# Mutating a nanobody against RuvC

The target is the crossover junction endodeoxyribonuclease RuvC from unclassified Candidatus Omnitrophota.

Target sequence: MKILGVDPGTRKTGVGLIETQGSGYQLVYSGIIQNPANRPIAERLQTIYRALSDIIDQLKPDILALEDIFYGKDFRAMVRIGEARACAMLAASGKSVPVVEYAPAQVKQAVSGNGQASKLQVQQMIKTLLHLKTLPQSDSSDALAVAICHGHRSRFGRLQEAGIQTYGKKTIFSVKKNKKGWDLVSLSQRQAR

Starting nanobody, numbered sequentially along the chain: QVQLQESGGGLVQAGGSLRLTCALSERVDDNISLGWFRQPPGKEREFVASLHWALRTTHYTDSVKGRFTISRDNAENTLYLQMNSLKTEDTAVYYCAASNSVAYDYEDAAKYWGQGTQVTVSS

Modelled complex:
């Protein structure tokens, strides 16, 4: 499975493509889409859309993974992130590539085991998981992180059940684990085929 | 540090063809885009064409679409610009440049520049 992670921004959009290989991952591609500060927003969005469409055409990802929008204090920054996210969604949808979204804490938890991990801790885990010689560039590391997050979740057999995003938690079901009276399931069961 | 060296400029009549070459001093990694820019006499330098080394995706300014072709030779570590159906407005100094942006079409994204080669198109 080839997973394209995207970290949207109108000035810089990070991209990272990984391929699942057995229980591990291989880096296929990472890069950034840049716009100059003085480029009008409509032209920035056209550049992002065109570049993502080209990446999808050349590399043929099976899925596009995004980090969900989380509340911030800067309304204009949130609007710009939303606009860049729309470019990614349109590029994927126009090529019949499904889109999945993950909360920021889910991404950090999946990559590092700590939903409050520092950026450096996340980068160090990406280096390890992808067998890189050096730390990933900060501009593409968040894109790789969300791709790895999807890789982990799909490996636990939840492809047929699109998990409802829970607040800071994963939605994964396991069969027949001894548990309390609620259906929080363990990971003792494998994936659907 | 990557060094870029342009060659192949010269004088050509309108309607003619010319091929520019950009030799790179080092092997280009998979994340590099290369581009051609030009500076017409008395005007600002402008984007002409770009190519992403690994993805082979290309982008052209509208005024050269269908006339110019950007390409690469991975074994020779070389970028080309084939310029056909040349017009007098194509007269400029042509520069090769490199960037780590996937979509490379503006000067400020460039990390490295060549010295330029003159192209003169006479009527």
């Amino acid at each position: 499975m080839k997973i394209l992670g995207v970290d949207p921004g109108t000035r810089k959009t990070g991209v990272g493509l990984i391929e699942t290989q057995g229980s591990g991952y291989q880096l296929v591609y990472s890069g950034i889409i840049q716009n100059p500060a003085n480029r009008p927003i409509a032209e920035r969005l056209q550049t992002i859309y065109r570049a993502l469409s080209d990446i999808i055409d050349q590399l043929k990802p099976d899925i596009l993974a995004l980090e969900d929008i989380f509340y911030g204090k800067d309304f204009r920054a949130m609007v710009r992130i939303g606009e860049a996210r729309a470019c990614a969604m349109l590029a994927a949808s126009g090529k019949s590539v499904p889109v999945v979204e993950y909360a920021p804490a889910q991404v950090k938890q999946a990559v590092s085991g700590n939903g409050q991990a520092s950026k450096l801790q996340v980068q160090q885990m990406i280096k390890t998981l992808l067998h890189l010689k050096t730390l990933p560039q900060s501009d593409s590391s968040d894109a790789l992180a969300v791709a790895i997050c999807h890789g982990h979740r799909s490996r636990f057999g939840r492809l047929q059940e699109a998990g409802i995003q829970t607040y800071g938690k994963k939605t994964i079901f396991s069969v027949k684990k001894n548990k309390k009276g609620w259906d929080l399931v363990s990971l003792s069961q494998r994936q659907a085929r | 540090q990557v060094q870029l060296q342009e060659s192949g400029g010269g004088l050509v009549q309108a309607g003619g063809s010319l091929r520019l070459t950009c030799a790179l001093s080092e092997r280009v990694d998979d994340n590099i885009s290369l581009g051609w820019f030009r500076q017409p006499p008395g005007k600002e330098r402008e984007f002409v064409a770009s190519l992403h080394w690994a993805l082979r995706t290309t982008h052209y300014t509208d005024s050269v679409k269908g006339r110019f072709t950007i390409s690469r030779d991975n074994a020779e570590n070389t970028l080309y610009l084939q310029m056909n159906s040349l017009k007098t407005e194509d007269t400029a100094v042509y520069y090769c440049a490199a960037s780590n942006s996937v979509a490379y079409d503006y000067e400020d994204a460039a990390k490295y520049w060549g010295q330029g080669t003159q192209v003169t198109v006479s009527s």

All structures and binding effects here are predictions rather than measurements, and they may be mistaken.

## N31R/D105N

What happens when the starting nanobody, the first template, takes N31R in CDR1 and D105N in CDR3?

Computed binding goes down sharply. N31 hydrogen-bonds to the backbone of target S30, and D105 forms a salt bridge with target R39. The variant has no reliable docked structure. Losing the negative charge or crowding in a long arginine could each be responsible. Neither mutation is kept.

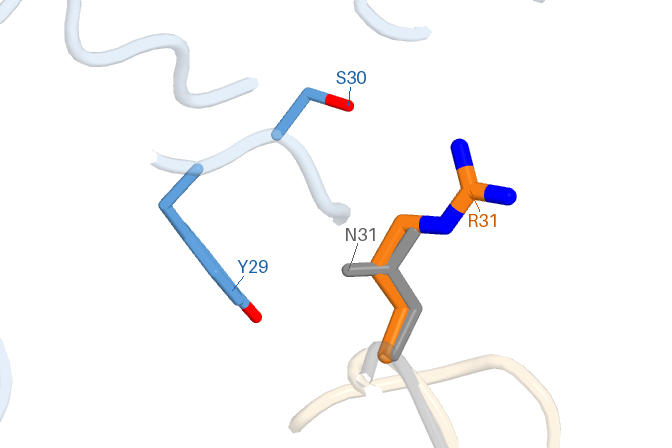
N31R overlaid on the template's pose near target Y29 and S30, with the old side chain gray, the new one orange and target residues blue. In every panel, a dashed line is a polar contact in that particular model; the text follows the consensus of the predictions, so the two can differ.

## H59F

How does phenylalanine fare in place of H59 in CDR2?

The predicted effect is negative. H59 only grazes target R50, and that faint contact does little to explain why the mutant cannot be placed with confidence. A polar ring may suit this charged neighborhood better. The template keeps its histidine.

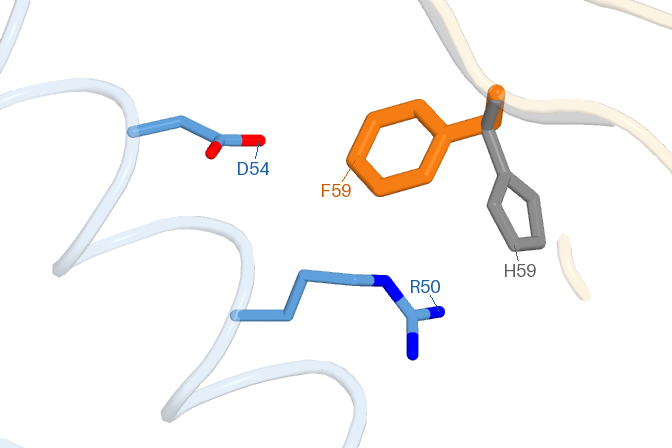
H59F superimposed on the template's pose, with target R50 and D54.

## S101T/Y106S

What follows from pairing S101T with Y106S in CDR3?

The pair is expected to hurt. S101 rests against target Q34 and hydrogen-bonds to its backbone, while Y106 lies along target Q34, N35 and P36. Threonine retains a hydroxyl but adds a branch, and serine cannot cover the surface that a ring does. Either could account for the uncertain binding mode, and both are dropped.

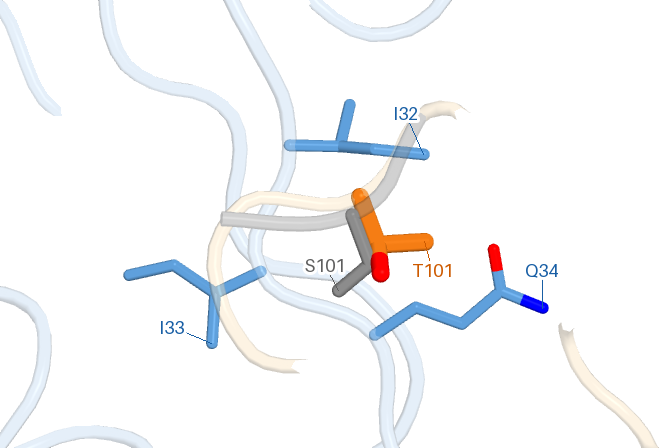
S101T beside target I32, I33 and Q34.

## A54G

Does removing the methyl group of A54 in CDR2 matter?

Computed binding is essentially unchanged. Neither alanine nor glycine touches the target consistently, so there is probably little to lose. The neighboring binder residue L55 picks up a contact with target Y29 without evident benefit, and the template stays as it is.

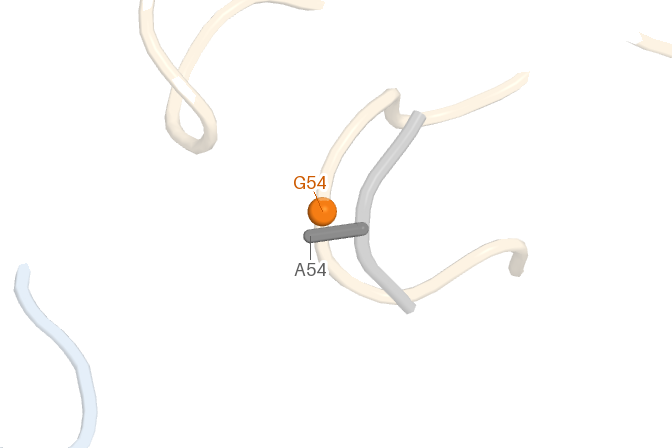
A54G, with no target residue near enough to be drawn.

## D30G/N100V

What do D30G in CDR1 and N100V in CDR3 do together?

They bring a predicted loss and are not retained. D30 brushes target Y29, and N100 brushes target I32 and Q34. Such light contacts do not explain why the variant's placement becomes unreliable, although glycine and branched valine might each alter the shape of a loop.

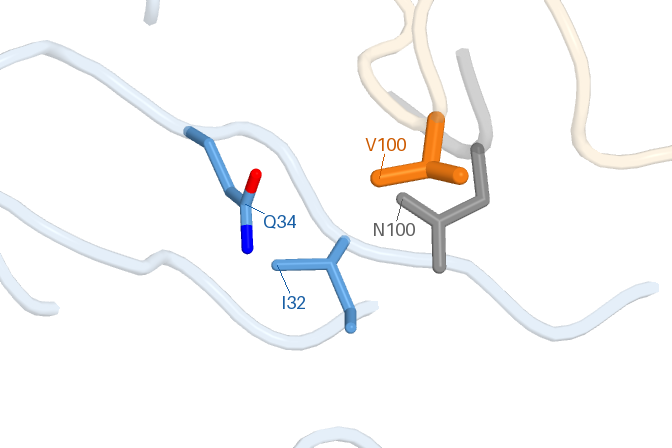
N100V near target I32 and Q34.

## Y106D/D108E

How does the template respond to Y106D and D108E in CDR3?

Computed binding goes down, and the pair is discarded. The ring of Y106 covers target Q34 through P36, whereas D108 has no lasting contact. No dependable complex emerges. Since aromatic rings stack well on proline, losing the tyrosine is a plausible cause, but this round does not test it alone.

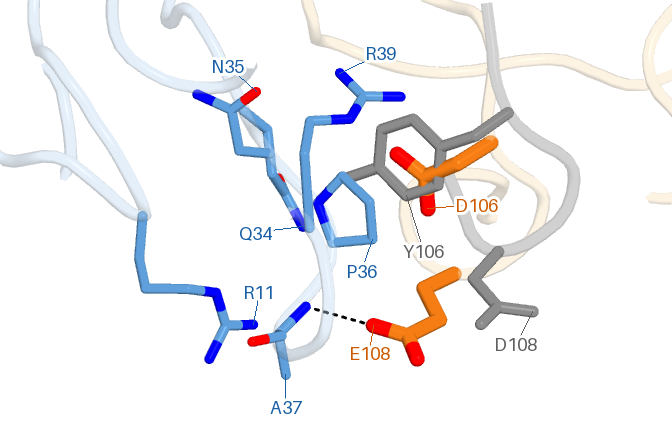
Y106D and D108E with target R11, Q34, N35, P36, A37 and R39.

## H52I

What is the effect of isoleucine at position 52 in CDR2?

It is a large predicted loss. H52 both leans on target Y29 and hydrogen-bonds to it. Isoleucine offers a nonpolar surface but no side-chain donor or acceptor, and the model no longer settles on an orientation. The hydrogen bond therefore seems important. H52I is not adopted.

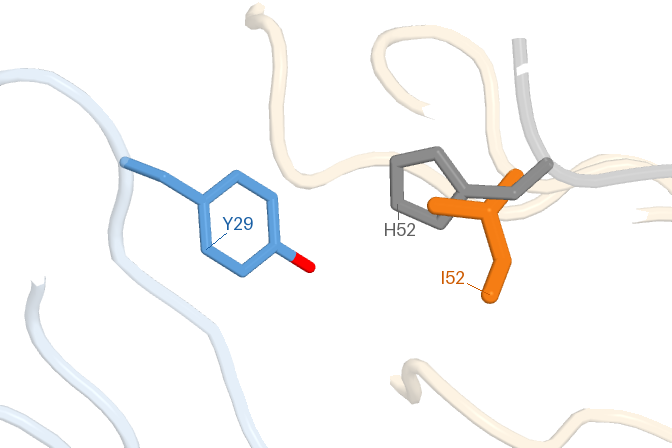
H52I next to target Y29.

## L55W/V102T

Where does combining L55W in CDR2 with V102T in CDR3 lead?

The predicted effect is strongly negative. L55 touches target L59. V102 nestles among target Y29, I32, I33 and I55, with a backbone-to-backbone hydrogen bond to that I32. Threonine brings a hydroxyl into this largely nonpolar patch, and tryptophan needs far more room than leucine. Either might explain the lack of a trustworthy complex. The template is unchanged.

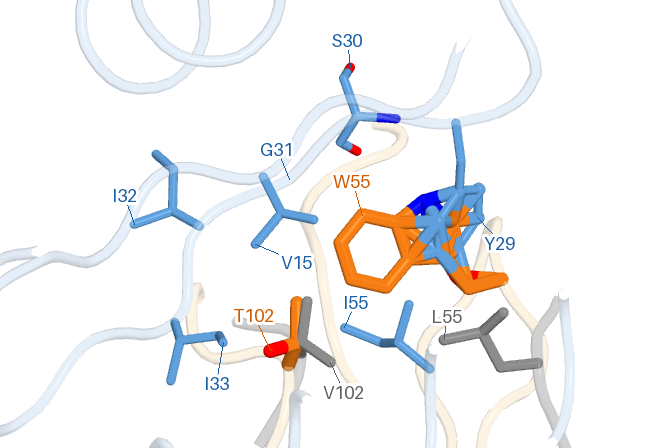
L55W and V102T with target V15, Y29, S30, G31, I32, I33 and I55.

## N100D/A103I

What comes of N100D and A103I, both in CDR3?

Computed binding goes up, and this variant becomes the template. A103 only skims target I33, Q34, T47 and A51, whereas I103 packs against the target helix at T47, R50 and A51. D100 stays lightly in touch with target I32 and Q34 and now also brushes Q137. Binder V102 loses its contact with target Y29. Isoleucine plausibly fills space that alanine leaves empty, but the credit cannot be divided between the mutations.

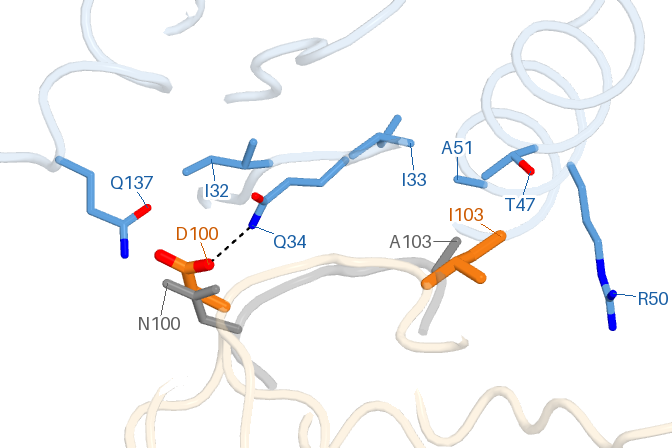
N100D and A103I with target I32, I33, Q34, T47, R50, A51 and Q137.

## H52N

How does asparagine do at position 52 in CDR2?

The result is a predicted gain, so N52 joins the template. It keeps the hydrogen bond to target Y29 while giving up histidine's packing. Set beside H52I, this suggests that the polar group matters more than bulk.

The smaller residue may also let the loops resettle. Binder A54 now meets target Y29, L55 reaches target I55, and D100 forms a backbone hydrogen bond with target I32. In exchange, S101 lets go of target Q34 and I103 of target T47.

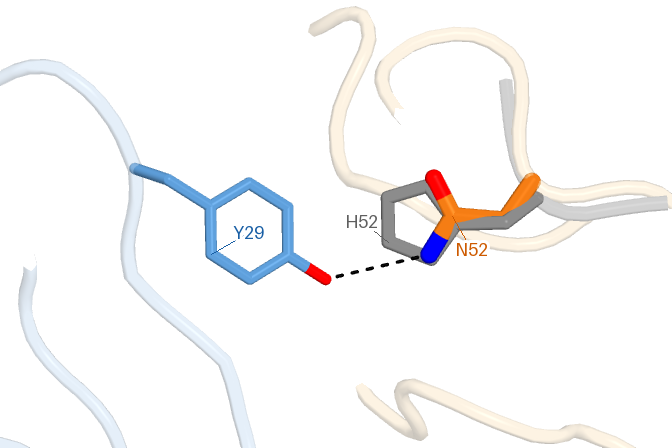
H52N next to target Y29.

## I32W

What happens when the nanobody's own I32, in CDR1, becomes tryptophan?

Computed binding falls steeply, and the mutation is left out. This isoleucine has no persistent contact with the target, so contacts do not explain the poorly defined complex. A bulky ring may disturb the way the nanobody's loops sit against each other.

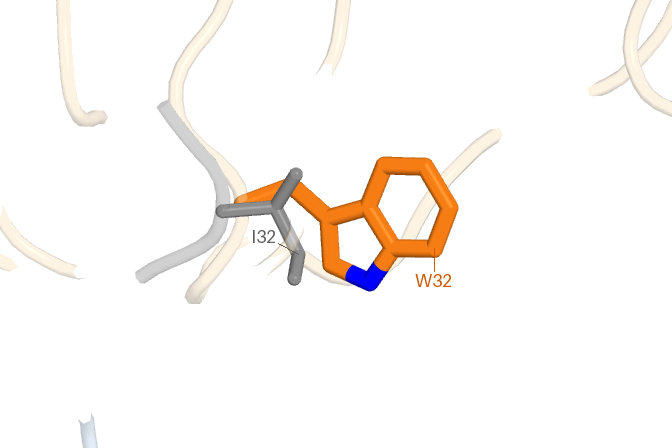
Binder I32W, with no target residue close enough to show.

## L55Q/D100N

How do L55Q in CDR2 and D100N in CDR3 fare together?

They are expected to hurt considerably. By this round, L55 lies against target Y29, I55, Q58 and L59, and D100 hydrogen-bonds to target Q137 as well as to the backbone of target I32. Glutamine makes a hydrophobic contact polar, while asparagine removes a charge. The variant's docking is uncertain, and either change could contribute. Neither is carried forward.

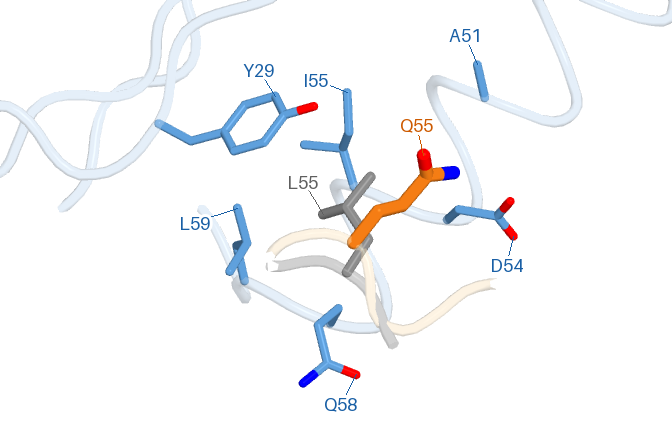
L55Q overlaid on the template's pose, with target Y29, A51, D54, I55, Q58 and L59.

## A54R/R56G

What results from A54R and R56G in CDR2?

The predicted effect is positive, and both enter the template. R54 keeps alanine's contact with target Y29 and is long enough to hydrogen-bond to the backbone of target V28. G56 gives up the packing of R56 on target Q58. Nearby, binder L55 trades target Y29 for target D54, and binder H59 gains a hydrogen bond to target R50. Arginine's reach and glycine's flexibility may both contribute, as neither is tested alone.

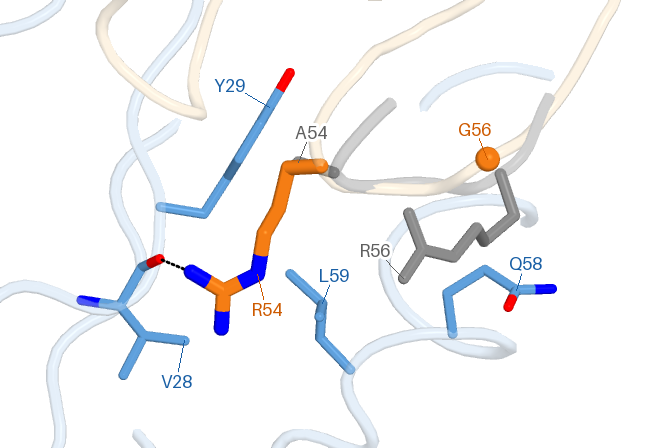
A54R and R56G with target V28, Y29, Q58 and L59.

## L55F/V102M

What is the outcome of L55F in CDR2 with V102M in CDR3?

Computed binding drops a long way, so the template stands. F55 still touches target I55, Q58 and L59, exchanging target D54 for Y29. M102 retains the backbone bond to target I32 and packs on target A51 and I55, but loses valine's packing on target Y29, G31, I32 and I33.

Binder S101 regains target Q34, yet the hydrogen bonds from N52 to target Y29 and from H59 to target R50 disappear, as does the contact of T57 with target D54. Both new residues are hydrophobic, so size and shape are the likelier problem.

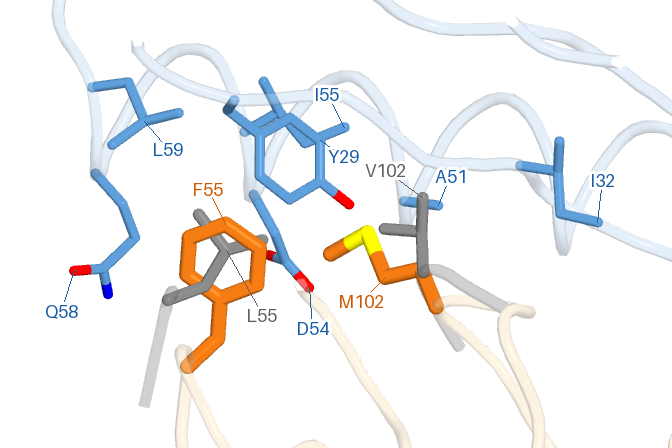
L55F and V102M with target Y29, I32, A51, D54, I55, Q58 and L59.

## T57N/Y106P

How does the design respond to T57N in CDR2 and Y106P in CDR3?

A large predicted loss follows, and both are set aside. T57 sits against target D54, and Y106 against target Q34 through P36. Asparagine lacks threonine's methyl group, while proline removes the aromatic surface and restricts the backbone. With no convincing model of the complex, their separate effects remain unknown.

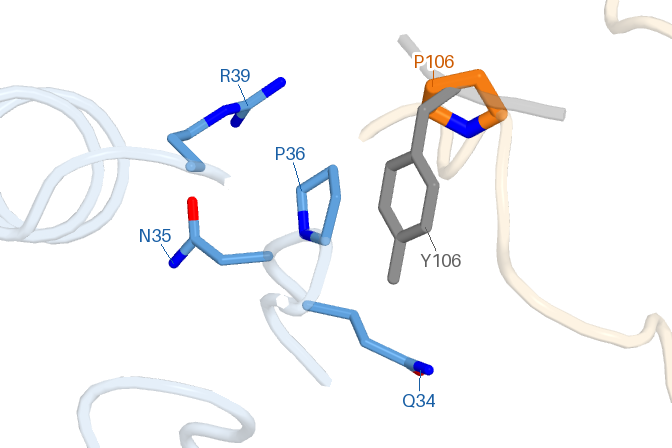
Y106P beside target Q34, N35, P36 and R39.

## D100N/D105S

What happens when CDR3 takes D100N and D105S?

The predicted effect is heavily negative, and the template keeps both aspartates. D100 hydrogen-bonds to target I32 and Q137, and D105 pairs with target R39. The variant's position on the target is unresolved. Asparagine could in principle still make the hydrogen bonds, whereas serine cannot form a salt bridge. That points toward D105S without isolating it.

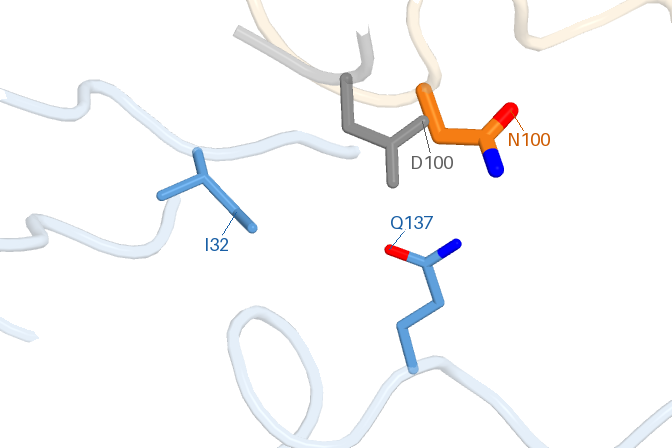
D100N near target I32 and Q137.

## L55E/D100Q

What do L55E in CDR2 and D100Q in CDR3 bring?

Computed binding goes down markedly, and neither is kept. L55 lies along target D54, I55, Q58 and L59, so glutamate would put a negative charge beside both an acid and hydrophobic side chains. Glutamine is longer than D100 and may misalign its bond to target Q137. Both explanations are tentative, since no binding mode is firmly predicted.

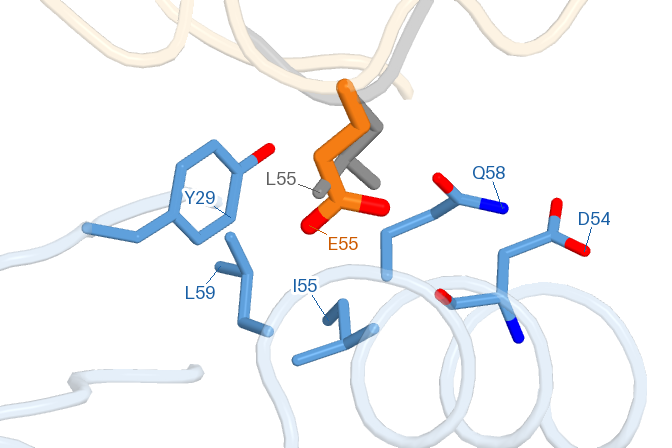
L55E laid onto the template's pose, with target Y29, D54, I55, Q58 and L59.

## The resulting nanobody

The best design overall carries H52N/A54R/R56G/N100D/A103I. Its computed binding is far above that of the starting nanobody, and its interface is modelled with confidence.

Final sequence: QVQLQESGGGLVQAGGSLRLTCALSERVDDNISLGWFRQPPGKEREFVASLNWRLGTTHYTDSVKGRFTISRDNAENTLYLQMNSLKTEDTAVYYCAASDSVIYDYEDAAKYWGQGTQVTVSS

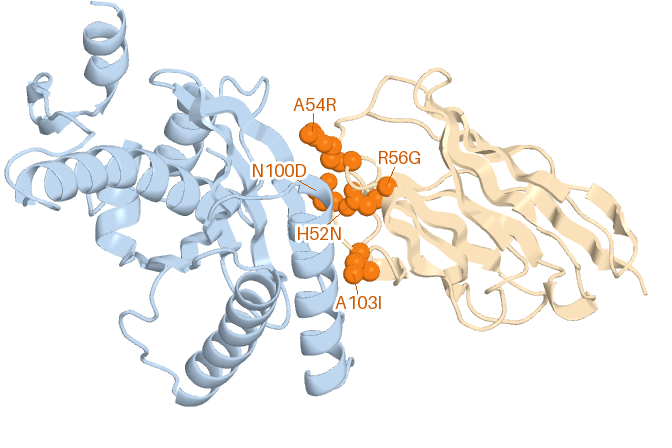
The whole final complex, with the target pale blue, the nanobody pale orange and side chains that differ from the start as orange spheres.

## What this target wants from a binder

The predictions favor compact hydrophobic residues against the target's strand at V28 to Q34 and the neighboring helix. Binder V102 fits between strand and helix, I103 packs on target R50 and A51, and L55 covers target I55 and L59. The backbones of D100 and V102 hydrogen-bond to target I32.

Around this core, they favor well-placed polar groups. Binder N52 bonds to target Y29, R54 to the backbone of target V28, H59 to target R50, D100 to target Q137 and S101 to target Q34. Acidic D105 pairs with target R39, and aromatic Y106 covers target Q34 through P36. Binder N31 adds packing on target Y29 and S30, and T57 on target D54.

Single mutations argue against isoleucine at binder position 52, phenylalanine at 59 and tryptophan at 32. Paired mutations suggest, less certainly, avoiding larger or polar replacements for L55 and V102, neutral residues at 100 and 105, and loss of the ring at 106.